# Mutating a helical minibinder against a peroxiredoxin

The starting design is an 80-residue minibinder that lays three helices against a thioredoxin-dependent peroxiredoxin from Planctomycetota.

Target sequence: MEAAASARSPLIGMPAPAFTLADQDERPVSLSSLRGRWVVVYFYPRDDTPGCTCQASEFTRLLGRFHEMDAEVLGVSADPPARHRAFIKKFDLKVRLLSDLDHGIMARYGAWAESPLGPGHPGRVIRSTVVIDPDGVIRHHWPEVIPWGHAMRVRQKLEDLHAKTP

Starting design: QSFRELLEEMMAVDAALAAEEEEEEENGATEESERRKALLRAAMRRLDDEFDELLEGNDDYEQMLRLAEEMEDERERRRQ

Co-folded model of the target and the binder:
Amino acid sequence: MEAAASARSPLIGMPAPAFTLADQDERPVSLSSLRGRWVVVYFYPRDDTPGCTCQASEFTRLLGRFHEMDAEVLGVSADPPARHRAFIKKFDLKVRLLSDLDHGIMARYGAWAESPLGPGHPGRVIRSTVVIDPDGVIRHHWPEVIPWGHAMRVRQKLEDLHAKTP
Amino acid sequence: QSFRELLEEMMAVDAALAAEEEEEEENGATEESERRKALLRAAMRRLDDEFDELLEGNDDYEQMLRLAEEMEDERERRRQ
Repeated sequence: MEAAASARSPLIGMPAPAFTLADQDERPVSLSSLRGRWVVVYFYPRDDTPGCTCQASEFTRLLGRFHEMDAEVLGVSADPPARHRAFIKKFDLKVRLLSDLDHGIMARYGAWAESPLGPGHPGRVIRSTVVIDPDGVIRHHWPEVIPWGHAMRVRQKLEDLHAKTP
Repeated sequence: QSFRELLEEMMAVDAALAAEEEEEEENGATEESERRKALLRAAMRRLDDEFDELLEGNDDYEQMLRLAEEMEDERERRRQ
């Protein structure tokens, strides 16, 4: 039953939390400015680690496929724009990377985990991804993922969503 | 543990999670399925940390990216 699928994540079917975050070139990127297009937002721990590099590189290699489906791909971490620029240059990445310096946007998307030891202990980023439709509604949520092969799974899900929606 | 072995283990854990999510889309979540997913996510976090530790300081990921893509392509073909 379709209702059971929606019940697995409270984000699915809800308006995506709004944001305006600087990209690697310090340009503001607002989610509202992307209405009319699909938006893939993936959250990752930090630039220039093996997993995060694999993830960004796979999305880069598939970026043409996402654009063919009228989808934008945004990566979000707490790294500042200068680190994003260095990361992009080092690995020839083509995805836009946004800076959520205080993890506030990540928290609203369920991509931030508080320490199980409670306040005063460092939290951590949860590697996760949402697909947002042209009306700004979350249509799919991977609440925790591995970076390897993930972009291909997102591409397939977006194709499936187009088959159901267009 | 080699990079390939770690990647194979992560891909297996991720496939198991995807299967749980697909089952839940069709038949709803159960306490048992949530428990299985929690264990799989804990394993995934450990393996992700092991990958980063294994490859710390190594900036050449091209071969690893090709391997991961080949393994995912193989999984996708089997699904069809």

Binder residues L7, M10, F51 and A68 gather around W148 in a target loop. Helix 2 also reaches target P50 and R127, while helix 3 runs past target C54, R61 and R153. All structures and outcomes here come from computation, not from experiment.

## L65->F and R79->G

Is this variant predicted to bind more strongly than the start? No, it appears comparable. On helix 3, F65 keeps leucine's contact with target C54 and adds T53 and S57, to no evident benefit. Position 79 has no lasting contact either way. The start remains the running best.

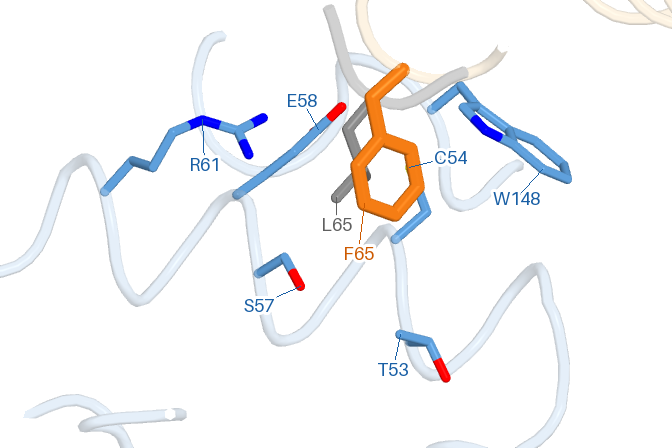
L65->F, with the old side chain gray, the new one orange, and target residues including T53, C54 and S57 blue. These views use one predicted model apiece and draw its polar contacts as dashes; the discussion ignores those that don't recur across predictions.

## E76->W

Does this mutation affect predicted binding? It doesn't appear to. The larger side chain on helix 3 rests against target Q156, which glutamate only grazed. Binder D14 loses its salt bridge to target R153, perhaps offsetting that gain. The mutation is dropped.

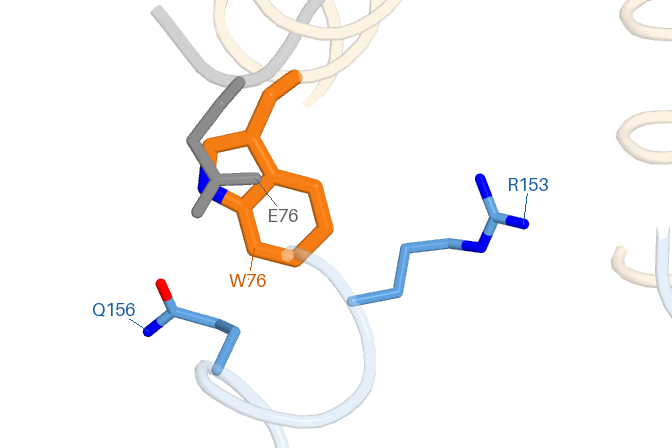
E76->W beside target R153 and Q156.

## F3->V

Is this mutation bad news for binding? It is predicted to be neither good nor bad. Neither side chain holds the target from this helix 1 position. The pose shifts, bringing binder M64 and M71 onto target C54 and W148 but breaking binder E72's salt bridge to target R153. The start stays.

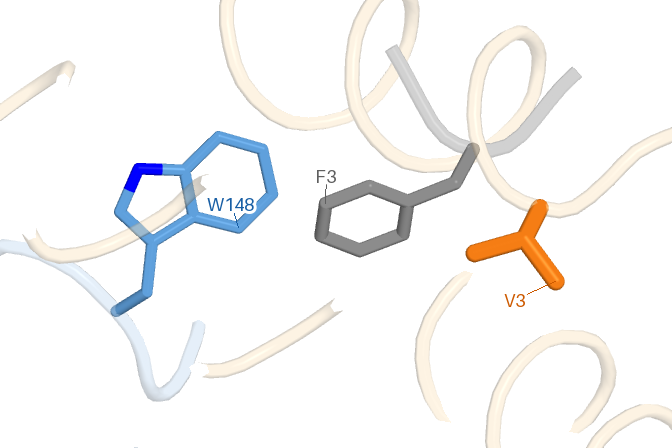
F3->V with target W148.

## Y61->F, E69->Y and E72->M

True or false: this variant binds less well than the running best. False; it is predicted to bind better, and all three helix 3 mutations carry forward.

In a shifted pose, F61 keeps target P50 but leaves T53 and F91. Y69 gives up a salt bridge to target R61 and replaces a like-charge encounter with target E58 by a hydrogen bond. M72 loses the bridge to target R153 and, like Y69, meets target W148. Less repulsion and better cover for the tryptophan may help, though no mutation is tested alone.

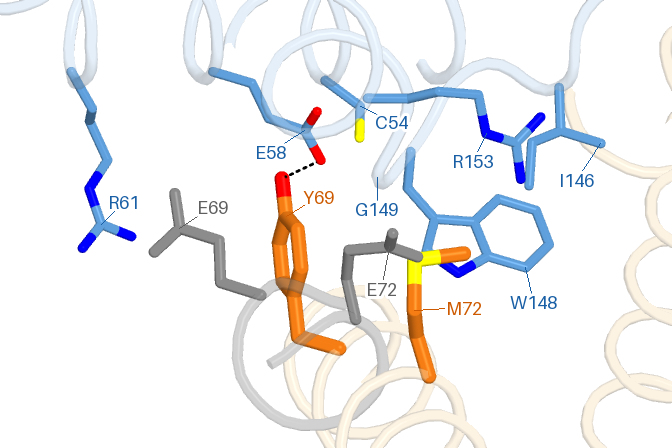
E69->Y and E72->M among target E58, R61, W148 and R153.

## M11->D, E21->L and R41->E

Is stronger binding predicted for this variant? Yes, and it becomes the running best. On helix 1, D11 stays against target W148 and gains a salt bridge to R153, while L21 trades a hydrogen bond to target H140 for contact with P143. On helix 2, E41 loses arginine's hydrogen bond to the target P143 backbone and puts a negative charge near target E144. The helix 1 gains may outweigh that cost, but the pose also shifts and the contributions cannot be separated.

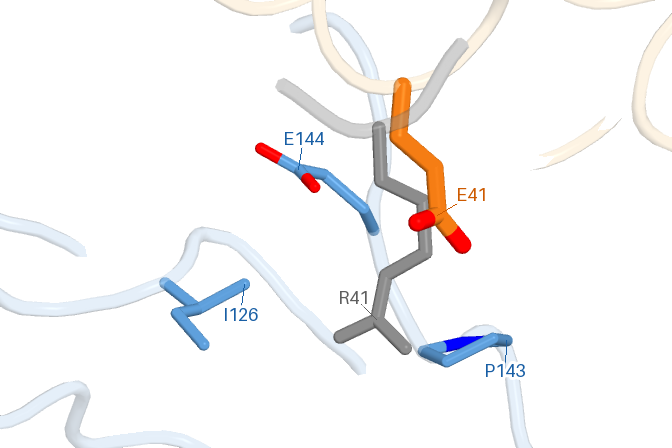
R41->E near target P143 and E144.

## M44->Y

Does this mutation change binding? It seems to: predicted binding weakens sharply. M44 on helix 2 nestles against target E144, V145 and I146, where a rigid ring may not fit as flexible methionine does. The variant cannot be placed reliably and is dropped.

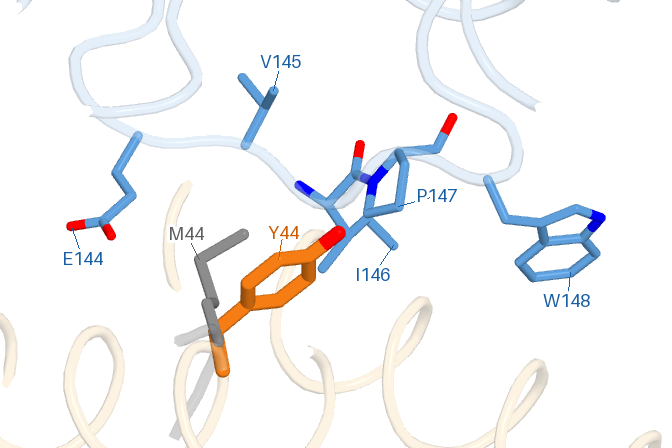
M44->Y laid onto the earlier pose, with target E144, V145 and I146.

## D48->R

Is this charge reversal bad news? Yes, predicted binding is far weaker. Binder D48 on helix 2 pairs with target R127 and touches P147. Arginine would presumably turn attraction into repulsion, though no dependable pose shows it. D48 stays.

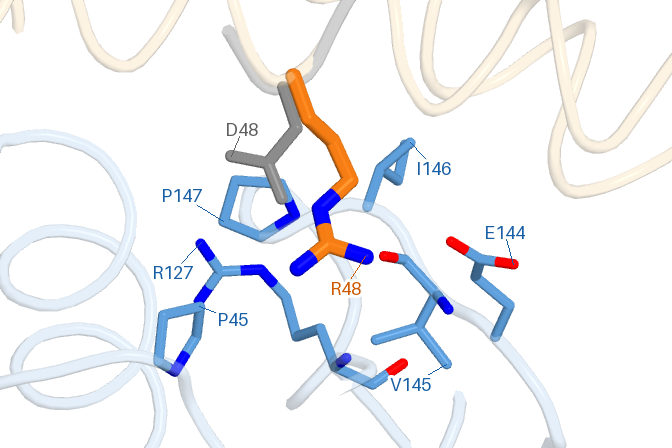
D48->R laid onto the earlier pose, near target R127 and P147.

## D52->M

True or false: this mutation weakens binding. True, and greatly, in the prediction. D52 on helix 2 touches target P50 and hydrogen-bonds to the G51 backbone. Methionine probably cannot replace that bond, although the variant's placement is uncertain. D52 stays.

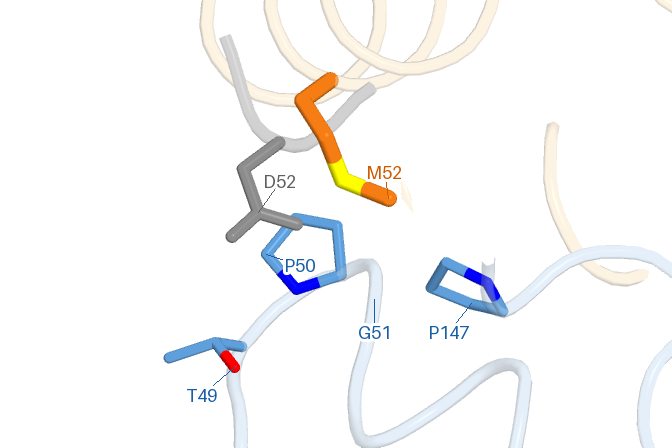
D52->M beside target P50 and G51.

## A68->I and R75->I

Is this pair predicted to strengthen binding? Yes, and both helix 3 mutations are kept. A68 made a backbone hydrogen bond with target W148; I68 lies against both W148 and target C54. I75 gives up a hydrogen bond to the target G149 backbone, removes a positive charge near target R153, and also meets W148. Together they plausibly give that ring snugger nonpolar surroundings.

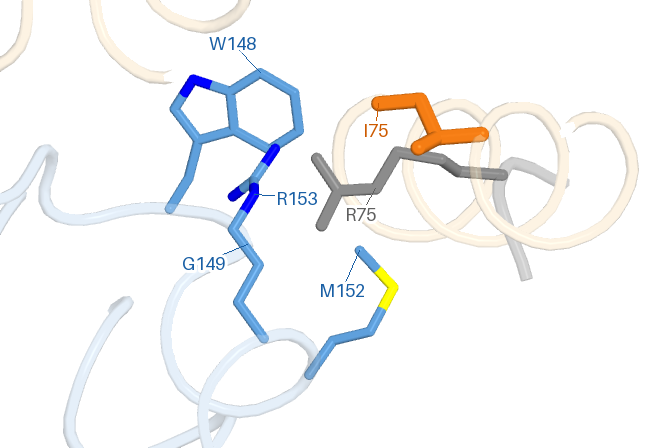
R75->I with target W148, G149 and R153.

## M44->Y with I68 and I75 present

Does tyrosine affect binding in this background? It seems to: modelled binding is far weaker, so M44 stays. Methionine still lies along target E144 to I146, and the variant again has no trustworthy pose, consistent with a tight space.

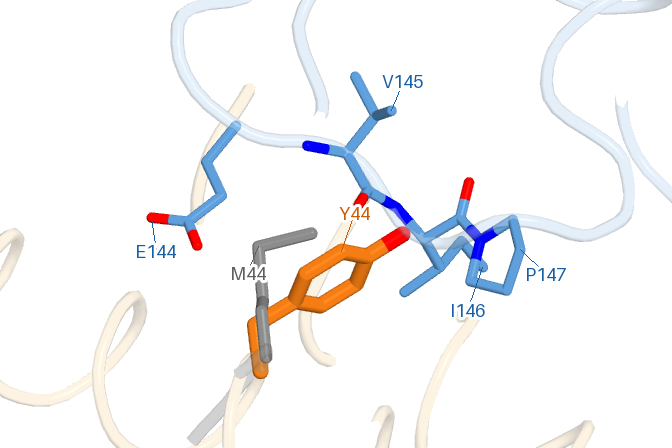
M44->Y overlaid on the earlier pose beside target E144 to P147.

## R79->E

Is this reversal bad news for binding? No, the prediction is good news, and the variant becomes the running best. Near the end of helix 3, a hydrogen bond to target Q156 gives way to a salt bridge with target R153. Binder D14 loses its own bridge to that arginine, but the exchange appears favorable.

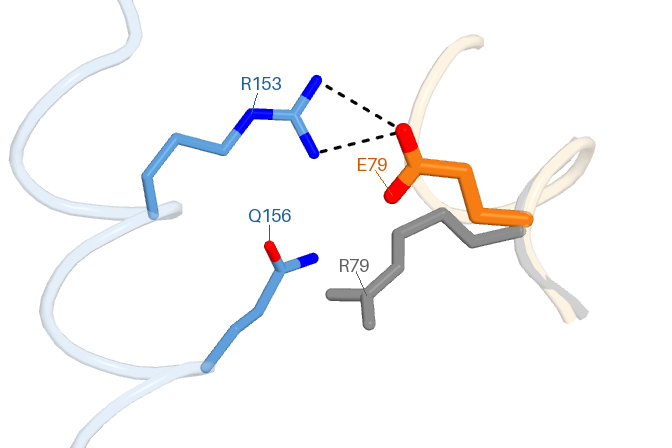
R79->E beside target R153 and Q156.

## E41->W, R46->A and D49->A

True or false: this variant falls short of the running best. True; it is expected to bind far less well and is discarded. Of these helix 2 residues, only E41 steadily touched the target, at E144. Tryptophan might crowd that spot, but without a credible pose the contacts cannot identify the cause.

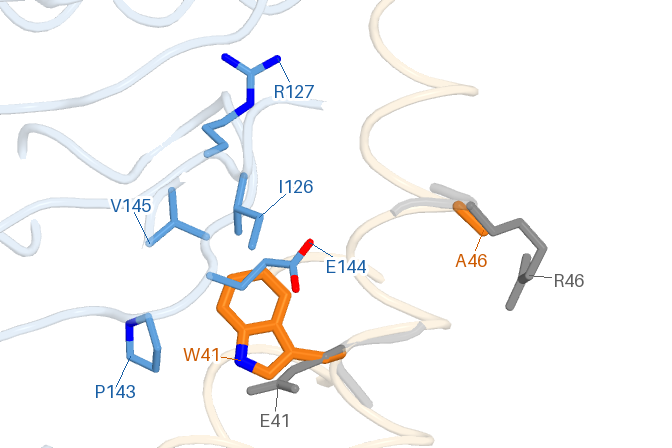
E41->W and R46->A laid onto the earlier pose, with target R127, P143 and E144.

## M44->Y, L55->F and E76->W

Is this combination predicted to bind more strongly? No, far more weakly, and it is dropped. The binder sits differently: Y44 moves to target P50 and W148, F55 loses leucine's hold on target P50, and W76 exchanges target M152 and a salt bridge with R155 for contact with R153. M44->Y is a likely contributor, given its effect alone.

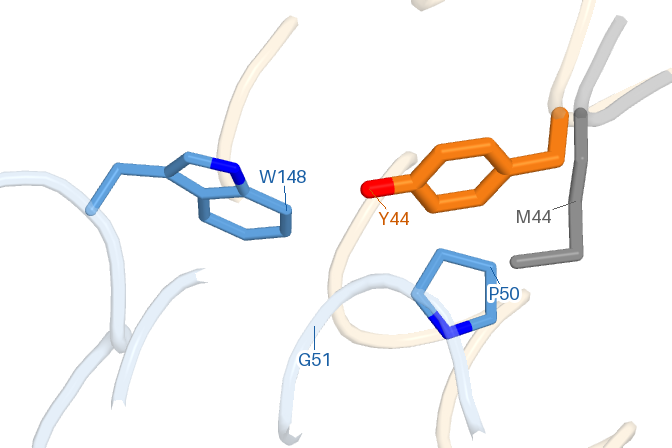
M44->Y with the old binder laid onto the new pose, near target P50 and W148.

## D14->N

Does removing this charge affect binding? It seems to: predicted binding drops steeply, so D14 stays. On helix 1, D14 rests on target I146, whereas N14 only brushes I146 and R153. Binder M10 and L21 also lose contacts. The charge may matter near target R153 even without a salt bridge, but the contacts only partly explain so large a loss.

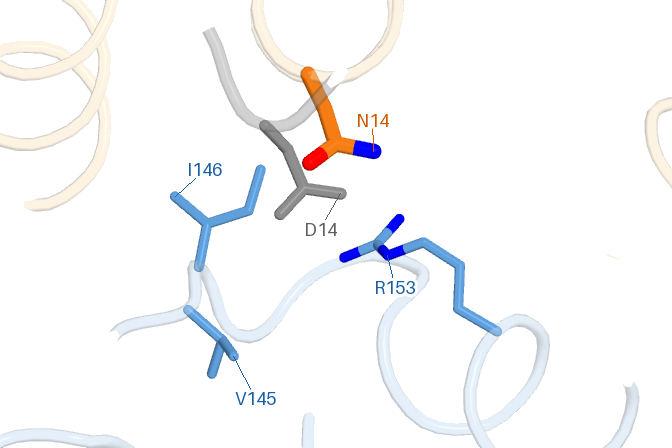
D14->N near target I146 and R153.

## L7->I, D11->R and E76->W

Are these mutations bad news? Yes, binding is predicted to be much weaker, and none is kept. The pose shifts, binder positions 7 and 11 both leave target W148, and D11's bridge to target R153 disappears. W76 touches target G149 instead of M152 and R155. Repulsion between binder R11 and target R153 is one possible cause among several.

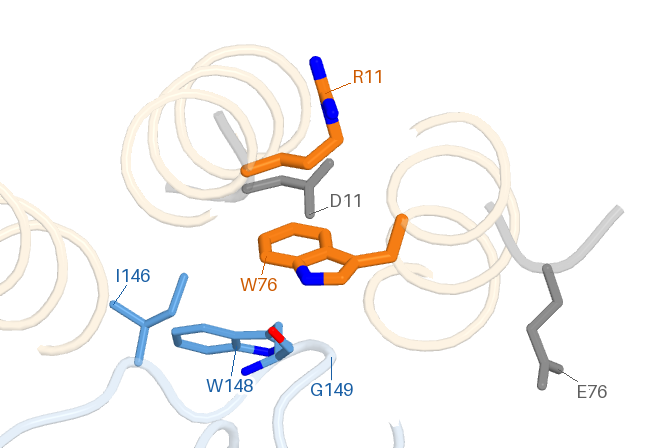
E76->W and D11->R with the old binder laid onto the new pose, near target W148 and G149.

## Y69->A and E76->W

True or false: this pair binds less well than the running best. True, by a wide predicted margin, so it is dropped. Alanine removes the ring lying against target E58 and R61, and tryptophan removes the charge paired with target R155. Either loss could matter, and no reliable pose distinguishes them.

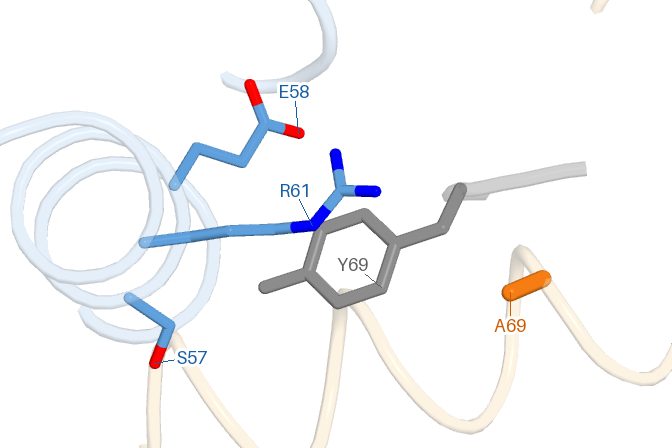
Y69->A laid onto the earlier pose, beside target S57, E58 and R61.

## What this target wants

The best design carries M11->D, E21->L, R41->E, Y61->F, A68->I, E69->Y, E72->M, R75->I and R79->E. It has a confidently modelled interface and is predicted to bind far better than the start.

Final design: QSFRELLEEMDAVDAALAAELEEEEENGATEESERRKALLEAAMRRLDDEFDELLEGNDDFEQMLRLIYEMMDEIERREQ

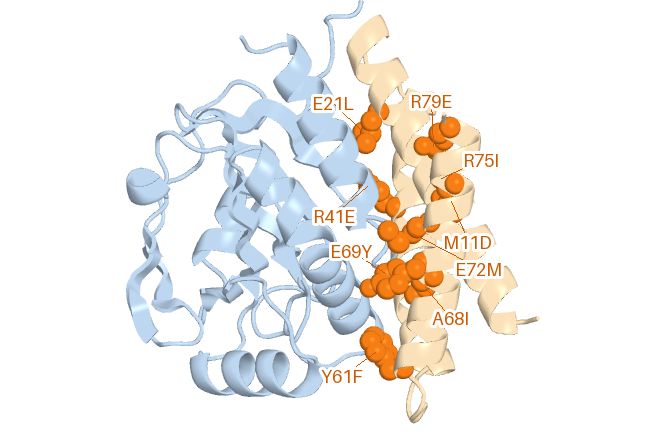
The final complex, with the target pale blue, the binder pale orange and side chains that differ from the start as orange spheres.

The predictions favor nonpolar side chains around target W148, supplied by binder L7, M10, F51, I68, M71, M72 and I75. Beside these, they favor acids facing the target's arginines: binder D11 and E79 at R153, and binder D48 at R127. They also favor keeping binder D14 against target I146, binder D52 at the target G51 backbone, and flexible binder M44 along target E144 to I146.

They disfavor tyrosine at binder position 44, arginine at 48, and the neutral replacements tried at 14 and 52. Binder L7, D11, Y69 and E76 also look worth keeping, though that evidence comes only from combined mutations.